# Substitutions in a nanobody directed at a putative Bacillales transcriptional regulator

The nanobody covered a largely helical surface of its target, a putative transcriptional regulator from Bacillales. A helix bearing both charged and hydrophobic side chains ran through the site, flanked by the target's N-terminal region and by other helices and loops.

Target sequence: MNKFTIDDLSKKLNISKSKLRYYEKIKLIEKIERDETNNRVYSEKDFELINLIVCMRNLGISIKEIKKYIEDSLISDYSLKQILQEHKKALEIKITEYKKYIQNIDNKIGNL

Starting nanobody sequence: QWQLVESGGGLVQAGGSLRLSCTASGFTLGQFTNGWYRQTAGNEREWVAFIFLAPDLYYADSVKGRFTISRDNAKNTVYLQMNSLKPEDTAVYYCAAFQIRRSSASPDSSKYWGQGTPVTVSS

Here is the predicted structure of the unmutated complex.
């Protein structure tokens, strides 16, 4: 009885059905069962894994990195914390880089 | 010895409230997905509420707005606050803690269940 339809996950995770199908197509989500009428049936474990993927995507983590984390089977509070800390550092580096671009633009404007 | 112990079940009239508790010993709840399930006679256990690792909370449609799951990490305890109870909520309630691994094909050997606590809601 703990089986979820694509509609269930779409509503609960606030993600489109086409995005869920896309994640399966690119093998970000694998081995999703089908019922007798060929409809997707998600388990509780599928539900949590997809929730984790959606959370990481919403934080700007790339699909490539998410695939790597999932394939390494590191689904724990400790491993998730490390993933988020590394991603935060990467974002801080980009912020510094973009601030330098803005400074350069300001200098160009000011010399006009 | 790893175990989960539920408490707080009982008999309550419709419209009433109960708070279920589930305390873990031998392992840390926060390192697992935590959930509440319920089972009526002749049926499979059905999920009621989850706390996922990305600490999002999810509820079955039949209980959303009435039930609240929470966890106190310092007490190693997960709770289910049940408000506006209905006779249809009559069941044995179980807490569970489990890990999820995509690449592992092995059965979930780290899934822990409590003994269950009966809840009866009279009309």
């Amino acid at each position: 009885m703990n089986k979820f339809t694509i509609d269930d996950l779409s509503k609960k995770l606030n993600i489109s059905k086409s995005k869920l199908r896309y994640y399966e197509k690119i093998k970000l989500i694998e081995k999703i069962e089908r019922d007798e009428t060929n409809n997707r049936v998600y388990s509780e474990k599928d539900f949590e894994l997809i929730n984790l993927i959606v959370c990481m995507r919403n934080l700007g983590i790339s699909i490539k990195e998410i695939k790597k984390y999932i394939e390494d089977s590191l689904i724990s509070d400790y491993s998730l914390k490390q993933i988020l800390q590394e991603h935060k550092k990467a974002l801080e580096i980009k912020i510094t880089e973009y601030k330098k671009y803005i400074q350069n633009i300001d200098n160009k404007i000011g010399n006009l | 010895q790893w175990q989960l112990v539920e408490s707080g079940g009982g008999l309550v009239q419709a419209g009433g409230s109960l708070r279920l508790s589930c305390t873990a010993s031998g392992f840390t709840l926060g390192q697992f997905t935590n959930g509440w399930y319920r089972q009526t006679a002749g049926n499979e256990r059905e999920w009621v509420a989850f706390i996922f690792l990305a600490p999002d909370l999810y509820y079955a449609d039949s209980v959303k707005g009435r039930f609240t799951i929470s966890r106190d990490n310092a007490k190693n305890t997960v709770y289910l606050q049940m408000n506006s109870l209905k006779p249809e909520d009559t069941a044995v309630y179980y807490c569970a803690a489990f890990q999820i691994r995509r690449s592992s094909a092995s059965p979930d050997s780290s899934k822990y269940w409590g003994q269950g606590t009966p809840v009866t809601v009279s009309s």

All structures and binding outcomes described here were computational estimates, and none was measured. Residues are numbered sequentially along each chain, not by an antibody scheme. Each round was compared with the baseline, the best design up to that point.

## Round 1: F50→Y

When the binder carried F50→Y, its predicted affinity for the target fell sharply. In the baseline, F50 of CDR2 rested against target E44 and F47, whereas the tyrosine variant could not be placed on the target with confidence. Tyrosine adds only a hydroxyl, so the site may have lacked the room or a hydrogen-bond partner for a polar group at the ring tip. F50 was retained.

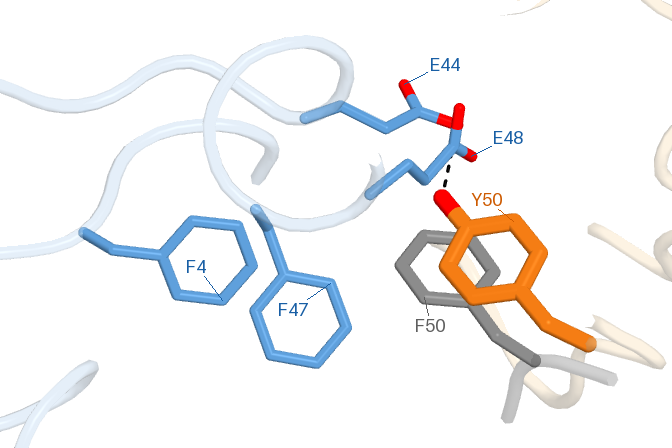
Binder substitution F50→Y, with the old side chain in gray, the new one in orange and target residues F4, E44, F47 and E48 in blue. Throughout, dashed lines are the polar contacts of just the one model drawn; the discussion ignores those that don't recur across predictions.

## Round 2: A54→I

In the A54→I variant, modelled recognition of the target improved over the baseline. The small CDR2 alanine had only grazed target N51, L52, C55 and L80, while isoleucine packed against L52 and C55. The larger aliphatic group probably filled this hydrophobic patch better, outweighing the contacts that framework residues Y37 and R45 lost with target N2. The variant became the baseline.

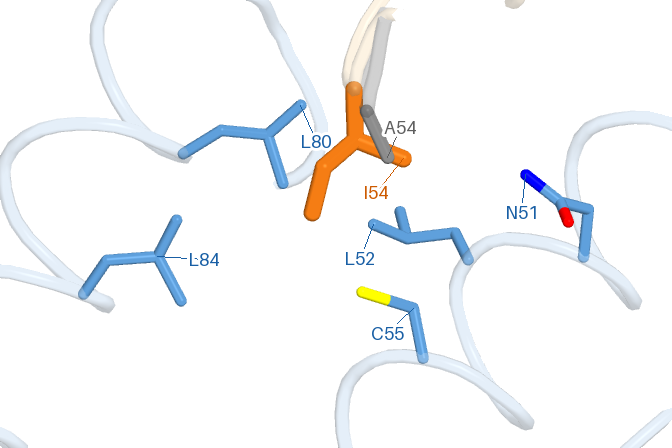
Binder substitution A54→I beside target N51, L52, C55, L80 and L84.

## Round 3: D56→Y

Given D56→Y, the binder was predicted to bind the target less readily. D56 in CDR2 had formed a hydrogen bond with target N51. Tyrosine lay against target C55 instead, and binder I54 gained contact with target L80. The added packing apparently did not make up for the loss of a short polar side chain paired with N51, and the substitution was dropped.

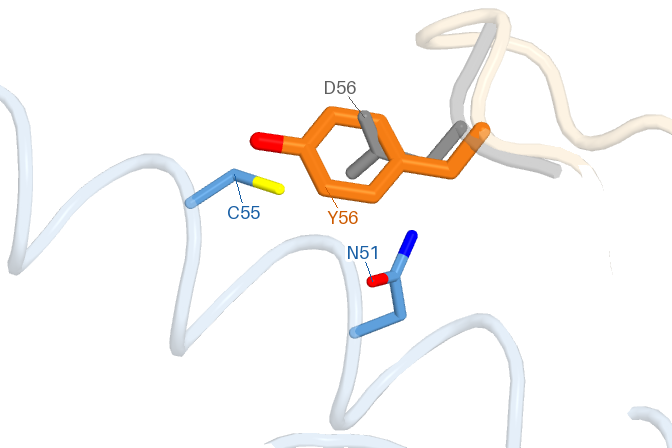
Binder substitution D56→Y beside target N51 and C55.

## Round 4: K111→Y

With K111→Y, the computed association of binder and target improved. The CDR3 lysine had made a salt bridge with target E44. Tyrosine engaged the same glutamate through a hydrogen bond and also packed against target K45, while binder F98 gained contact with K45 and binder W113 with target M1. A neutral ring with a hydroxyl plausibly suited these adjacent opposite charges better than a cation did. Y111 was carried forward.

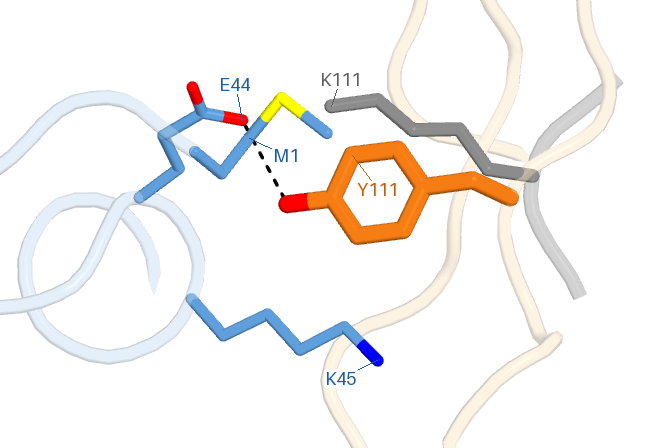
Binder substitution K111→Y with target M1, E44 and K45.

## Round 5: G30→S + R102→N + P107→S + S109→D

Once the binder carried G30→S + R102→N + P107→S + S109→D, its expected affinity rose. In CDR3, R102 had leaned on target I70, whereas N102 lay against target loop residues L74 and I75 and formed a hydrogen bond with the I75 backbone. Two positions with no stable contact gained marginal ones, S30 in CDR1 with target D77 and D109 in CDR3 with target K45. CDR3 position 107 had no lasting contact before or after.

An amide suited to exposed backbone and an acid near a lysine could both have helped, but their contributions were not separated. All four substitutions entered the baseline.

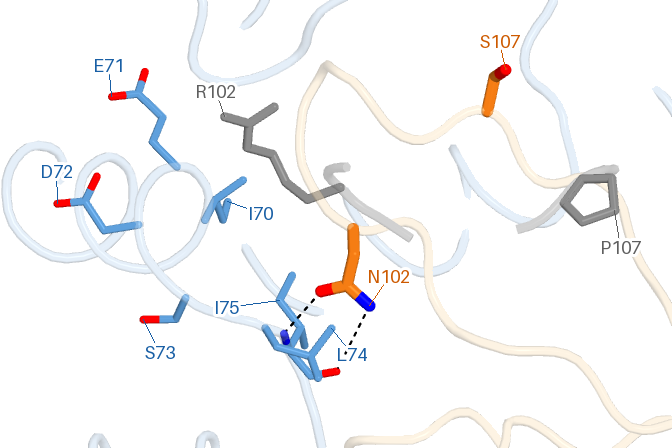
Binder substitutions R102→N + P107→S with the target segment from I70 to I75.

## Round 6: L53→N + I100→Y

In the L53→N + I100→Y variant, predicted recognition was far poorer than in the baseline. L53 in CDR2 had made a backbone hydrogen bond to target E48 and packed against I75, S76 and L80, but asparagine merely brushed E48. In CDR3, I100 had contacted target E48 and I75, while tyrosine packed against E48, L49 and L52 and formed hydrogen bonds with E48 and S73.

Although some packing was gained elsewhere, binder T33 no longer packed against target E48, and binder R101 lost its hydrogen bond to the target E30 backbone and its salt bridge with D46. Removing the leucine's hydrophobic surface may have been costly, or the bulky tyrosine may have displaced CDR3. Neither substitution was kept.

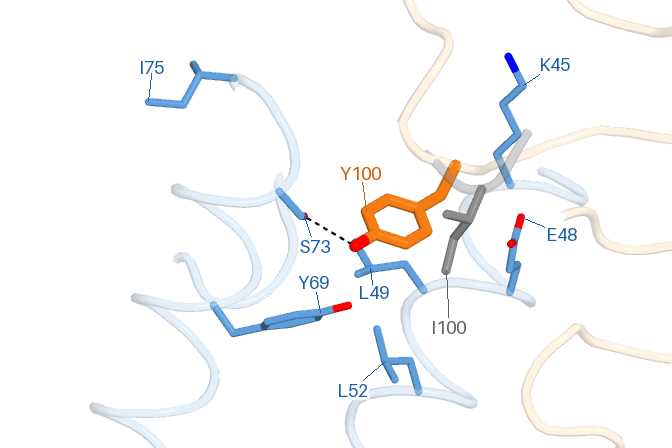
Binder substitution I100→Y among target residues including E48, L49, L52, S73 and I75.

## Round 7: Y111→W

Bearing Y111→W, the binder was modelled as binding less readily. The CDR3 tyrosine had packed against target M1 and K45 and formed a hydrogen bond with E44, whereas tryptophan only rested on E44. Binder Y37 also lost its packing with E44, and binder R101 its links to target E30 and D46. The position therefore seemed to favor tyrosine's shape and hydroxyl over a larger ring, and Y111 stayed.

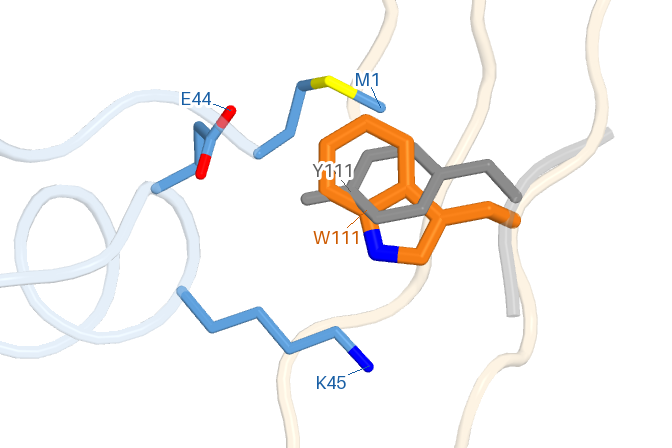
Binder substitution Y111→W with target M1, E44 and K45.

## Round 8: Q31→Y

With Q31→Y, the predicted association deteriorated. The CDR1 glutamine had scarcely reached target D77, and tyrosine packed against it. In CDR3, R101 gained contact with target L49, and S103 gained packing and a backbone hydrogen bond with target I70, while N102 stopped packing against target I75. These changes were mostly gains and did not explain the result. The baseline was unchanged.

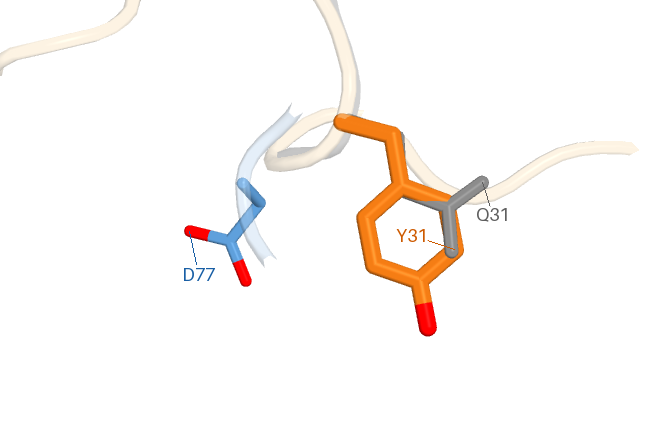
Binder substitution Q31→Y beside target D77.

## Round 9: D56→Y

When the updated baseline carried D56→Y, its computed affinity fell steeply. The CDR2 aspartate had still been hydrogen-bonded to target N51, and the tyrosine variant yielded no reliable binding geometry. The direction agreed with round 3, suggesting that the intervening substitutions had not made a large aromatic acceptable here. D56 was retained.

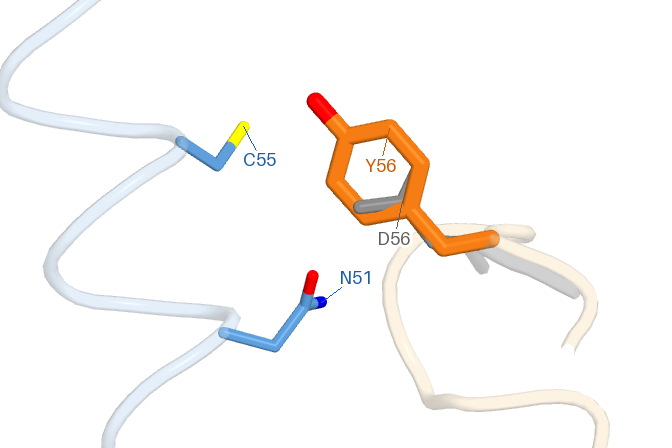
Binder substitution D56→Y, laid onto the earlier design's pose, with target N51 and C55.

## Round 10: I54→A + Y111→R

In the I54→A + Y111→R variant, modelled recognition was much poorer than in the baseline. Alanine gave up the CDR2 packing against target L52 and C55, leaving only glancing contact with L52 and L80. In CDR3, arginine kept contact with target M1 and formed a salt bridge with E44, but no longer lay against K45. Binder L53 also lost target L80, and binder R101 lost target E30 and D46.

The pair restored roughly the chemistry replaced in rounds 2 and 4, so both substitutions probably contributed. Both were discarded.

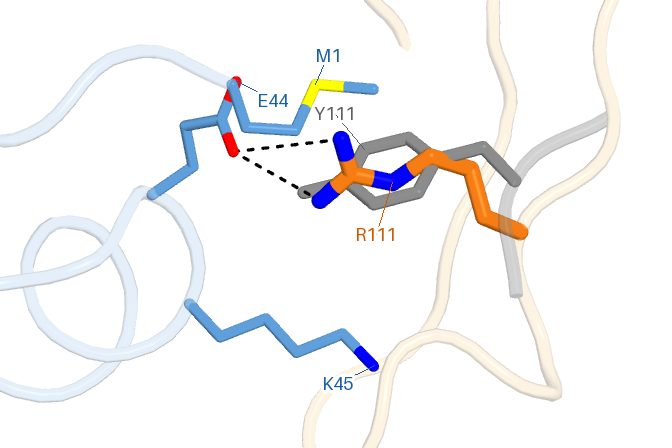
Binder substitution Y111→R with target M1, E44 and K45.

## Round 11: F50→R + I54→M + D56→H + A105→Q

Given F50→R + I54→M + D56→H + A105→Q, the binder was expected to bind far less readily. No dependable model of the complex emerged. In the baseline, the three CDR2 residues had all engaged the target: F50 at E44 and F47, I54 at L52 and C55, and D56 at N51. A105 in CDR3 had no stable contact. Placing a charge where phenylalanine had packed was one plausible cause, though no single substitution could be blamed. The set was not adopted.

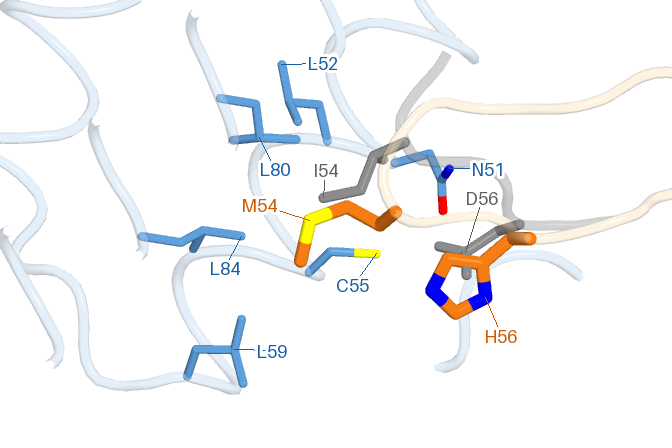
Binder substitutions I54→M + D56→H with target N51, L52, C55, L59, L80 and L84.

## Round 12: F52→T + I100→L

With F52→T + I100→L, the computed association deteriorated greatly, and the binder's position became uncertain. F52 in CDR2 had covered target F47, E48 and N51, and I100 in CDR3 had met target E48 and I75. Threonine offers much less surface than an aromatic ring, and leucine branches differently from isoleucine, so either could have disturbed the fit around E48. The baseline stood.

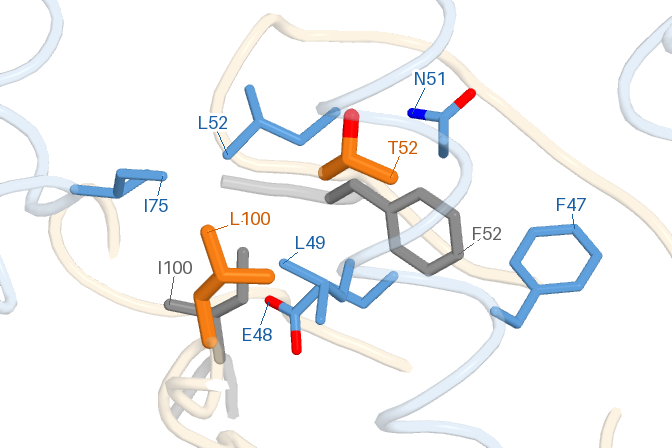
Binder substitutions F52→T + I100→L with target F47, E48, L49, N51, L52 and I75.

## Round 13: Y59→L + S110→D

When the binder carried Y59→L + S110→D, its predicted affinity fell. CDR2 position 59 kept its backbone hydrogen bond to target K12, and the CDR3 aspartate turned a faint contact with target K45 into a salt bridge. However, binder R101 lost its bond to the target E30 backbone, and binder N102 its packing against target I75. These losses, or the removal of the tyrosine ring, may have outweighed the new charge pair. Neither substitution was carried forward.

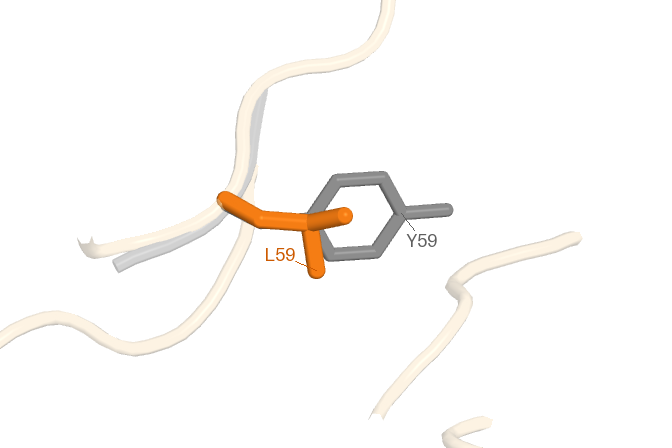
Binder substitution Y59→L, with no target residue close enough to be drawn.

## Round 14: F52→Y + I100→R

In the F52→Y + I100→R variant, expected recognition was far poorer than in the baseline. The contacts of binder F52 with target F47, E48 and N51, and of binder I100 with target E48 and I75, gave way to a complex too uncertain to interpret. Arginine might have seemed a natural partner for E48, but this region appeared to prefer close nonpolar packing. As in round 12, the two positions changed together and could not be judged separately. F52 and I100 remained.

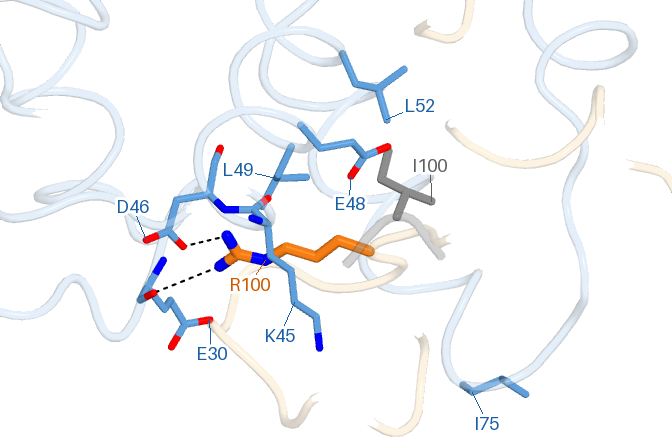
Binder substitution I100→R with target E30, K45, D46, E48, L49, L52 and I75.

## Round 15: Y59→G

Bearing Y59→G, the binder was predicted to bind much less readily. The backbone hydrogen bond from this CDR2 position to target K12 survived, yet in CDR3, R101 lost target E30 and D46, and N102 lost its packing against target I75. The local contact did not account for so large an effect. The tyrosine may have supported the nanobody's own structure, a role that flexible glycine, and perhaps the leucine of round 13, could not fill. Y59 was kept.

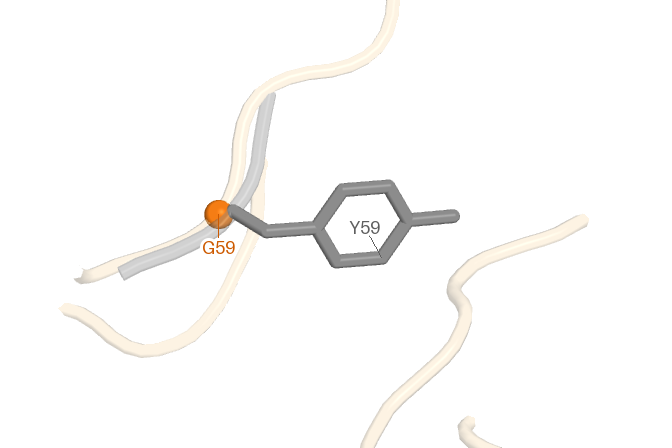
Binder substitution Y59→G, with no target residue near enough to appear.

## Round 16: P55→G + A105→S

With P55→G + A105→S, the modelled association improved. Neither position 55 in CDR2 nor position 105 in CDR3 held a stable target contact before or after. Binder I54 shifted its packing from target C55 to L80, and binder N102 ceased to pack against target I75. Replacing a rigid proline may have let the neighbouring isoleucine settle better, although the contacts gave no clear explanation and the serine could also have contributed. The pair joined the baseline.

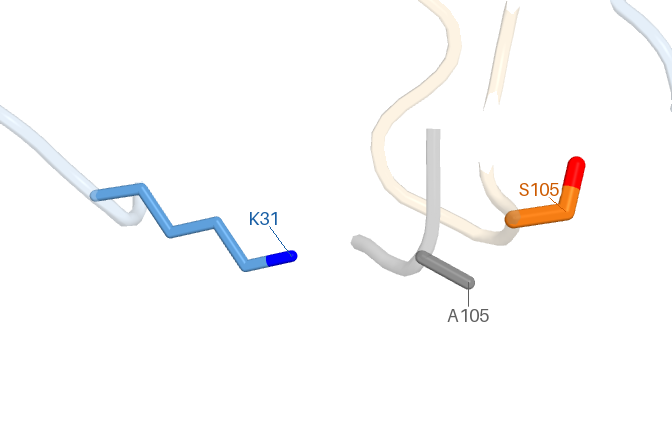
Binder substitution A105→S with target K31.

## Round 17: S30→K + L53→H + Y58→L + R101→M

When the binder carried S30→K + L53→H + Y58→L + R101→M, its computed affinity fell sharply, and no trustworthy arrangement of the complex was obtained. S30 in CDR1 had only skimmed target D77, but the other residues had been well engaged. In CDR2, L53 had bonded through its backbone to target E48 and packed against S76, D77 and L80, while Y58 had spanned target K12, L13, F47 and N51, with a hydrogen bond to N51. R101 in CDR3 had contacted target E30, K45 and D46.

Leucine lacks tyrosine's hydroxyl, methionine cannot form a salt bridge, and histidine is more polar than leucine, so several losses may have combined. None of the substitutions was retained.

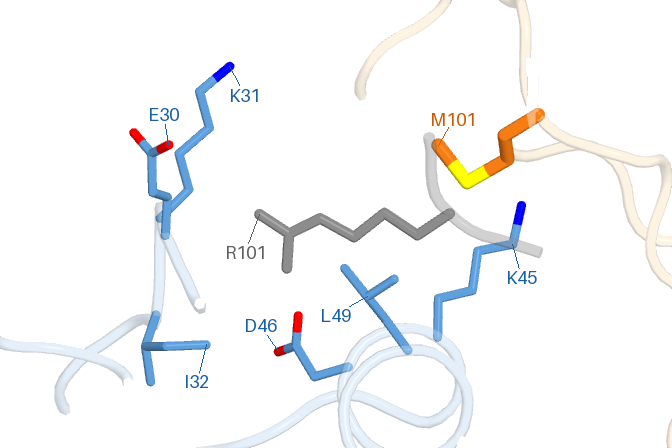
Binder substitution R101→M, laid onto the earlier design's pose, with target E30, K31, I32, K45, D46 and L49.

## The best design and what the predictions favored

The round 16 variant ranked highest, with predicted binding far better than that of the starting nanobody. It carried G30→S + A54→I + P55→G + R102→N + A105→S + P107→S + S109→D + K111→Y, and its interface was modelled with confidence.

Final nanobody sequence: QWQLVESGGGLVQAGGSLRLSCTASGFTLSQFTNGWYRQTAGNEREWVAFIFLIGDLYYADSVKGRFTISRDNAKNTVYLQMNSLKPEDTAVYYCAAFQIRNSSSSSDDSYYWGQGTPVTVSS

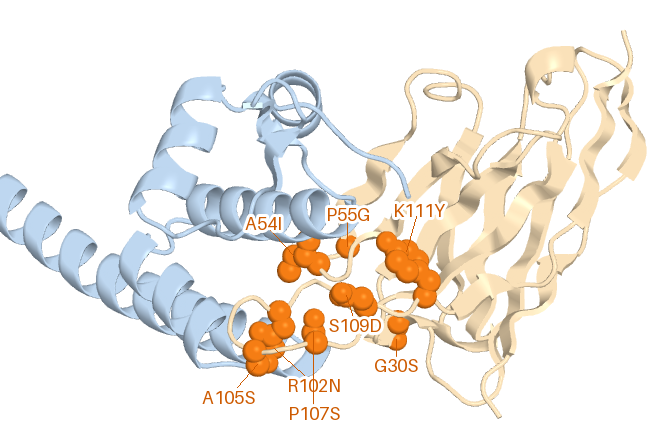
The whole final complex, with the target in pale blue, the binder in pale orange and side chains that differ from the start as orange spheres.

The predictions favored a binder whose CDR2 covered the target helix around F47, E48 and N51 with aromatic and aliphatic side chains. Binder F50, F52 and Y58, with framework W47, surrounded target F47, while binder T33, L53 and I100 engaged target E48. At binder position 54, isoleucine against target L52 was preferred to alanine, and at 56, an aspartate bonded to target N51 was preferred to tyrosine.

Along the charged part of the site, the predictions favored tyrosine at binder position 111, where it could bond to target E44 while packing against M1 and K45. The best design also paired binder D61, R101 and D109 with target K12, D46 and K45, respectively, although none of these salt bridges was tested alone.

The clearest things to avoid were a hydroxyl on the ring at binder position 50, tyrosine at 31 or 56, tryptophan at 111 and glycine at 59. Combinations that put more polar residues at 52, 53 or 100 also fared poorly. Extra bulk or a new salt bridge was no guarantee of better predicted binding, and the favored designs extended the interface while leaving its aromatic core intact.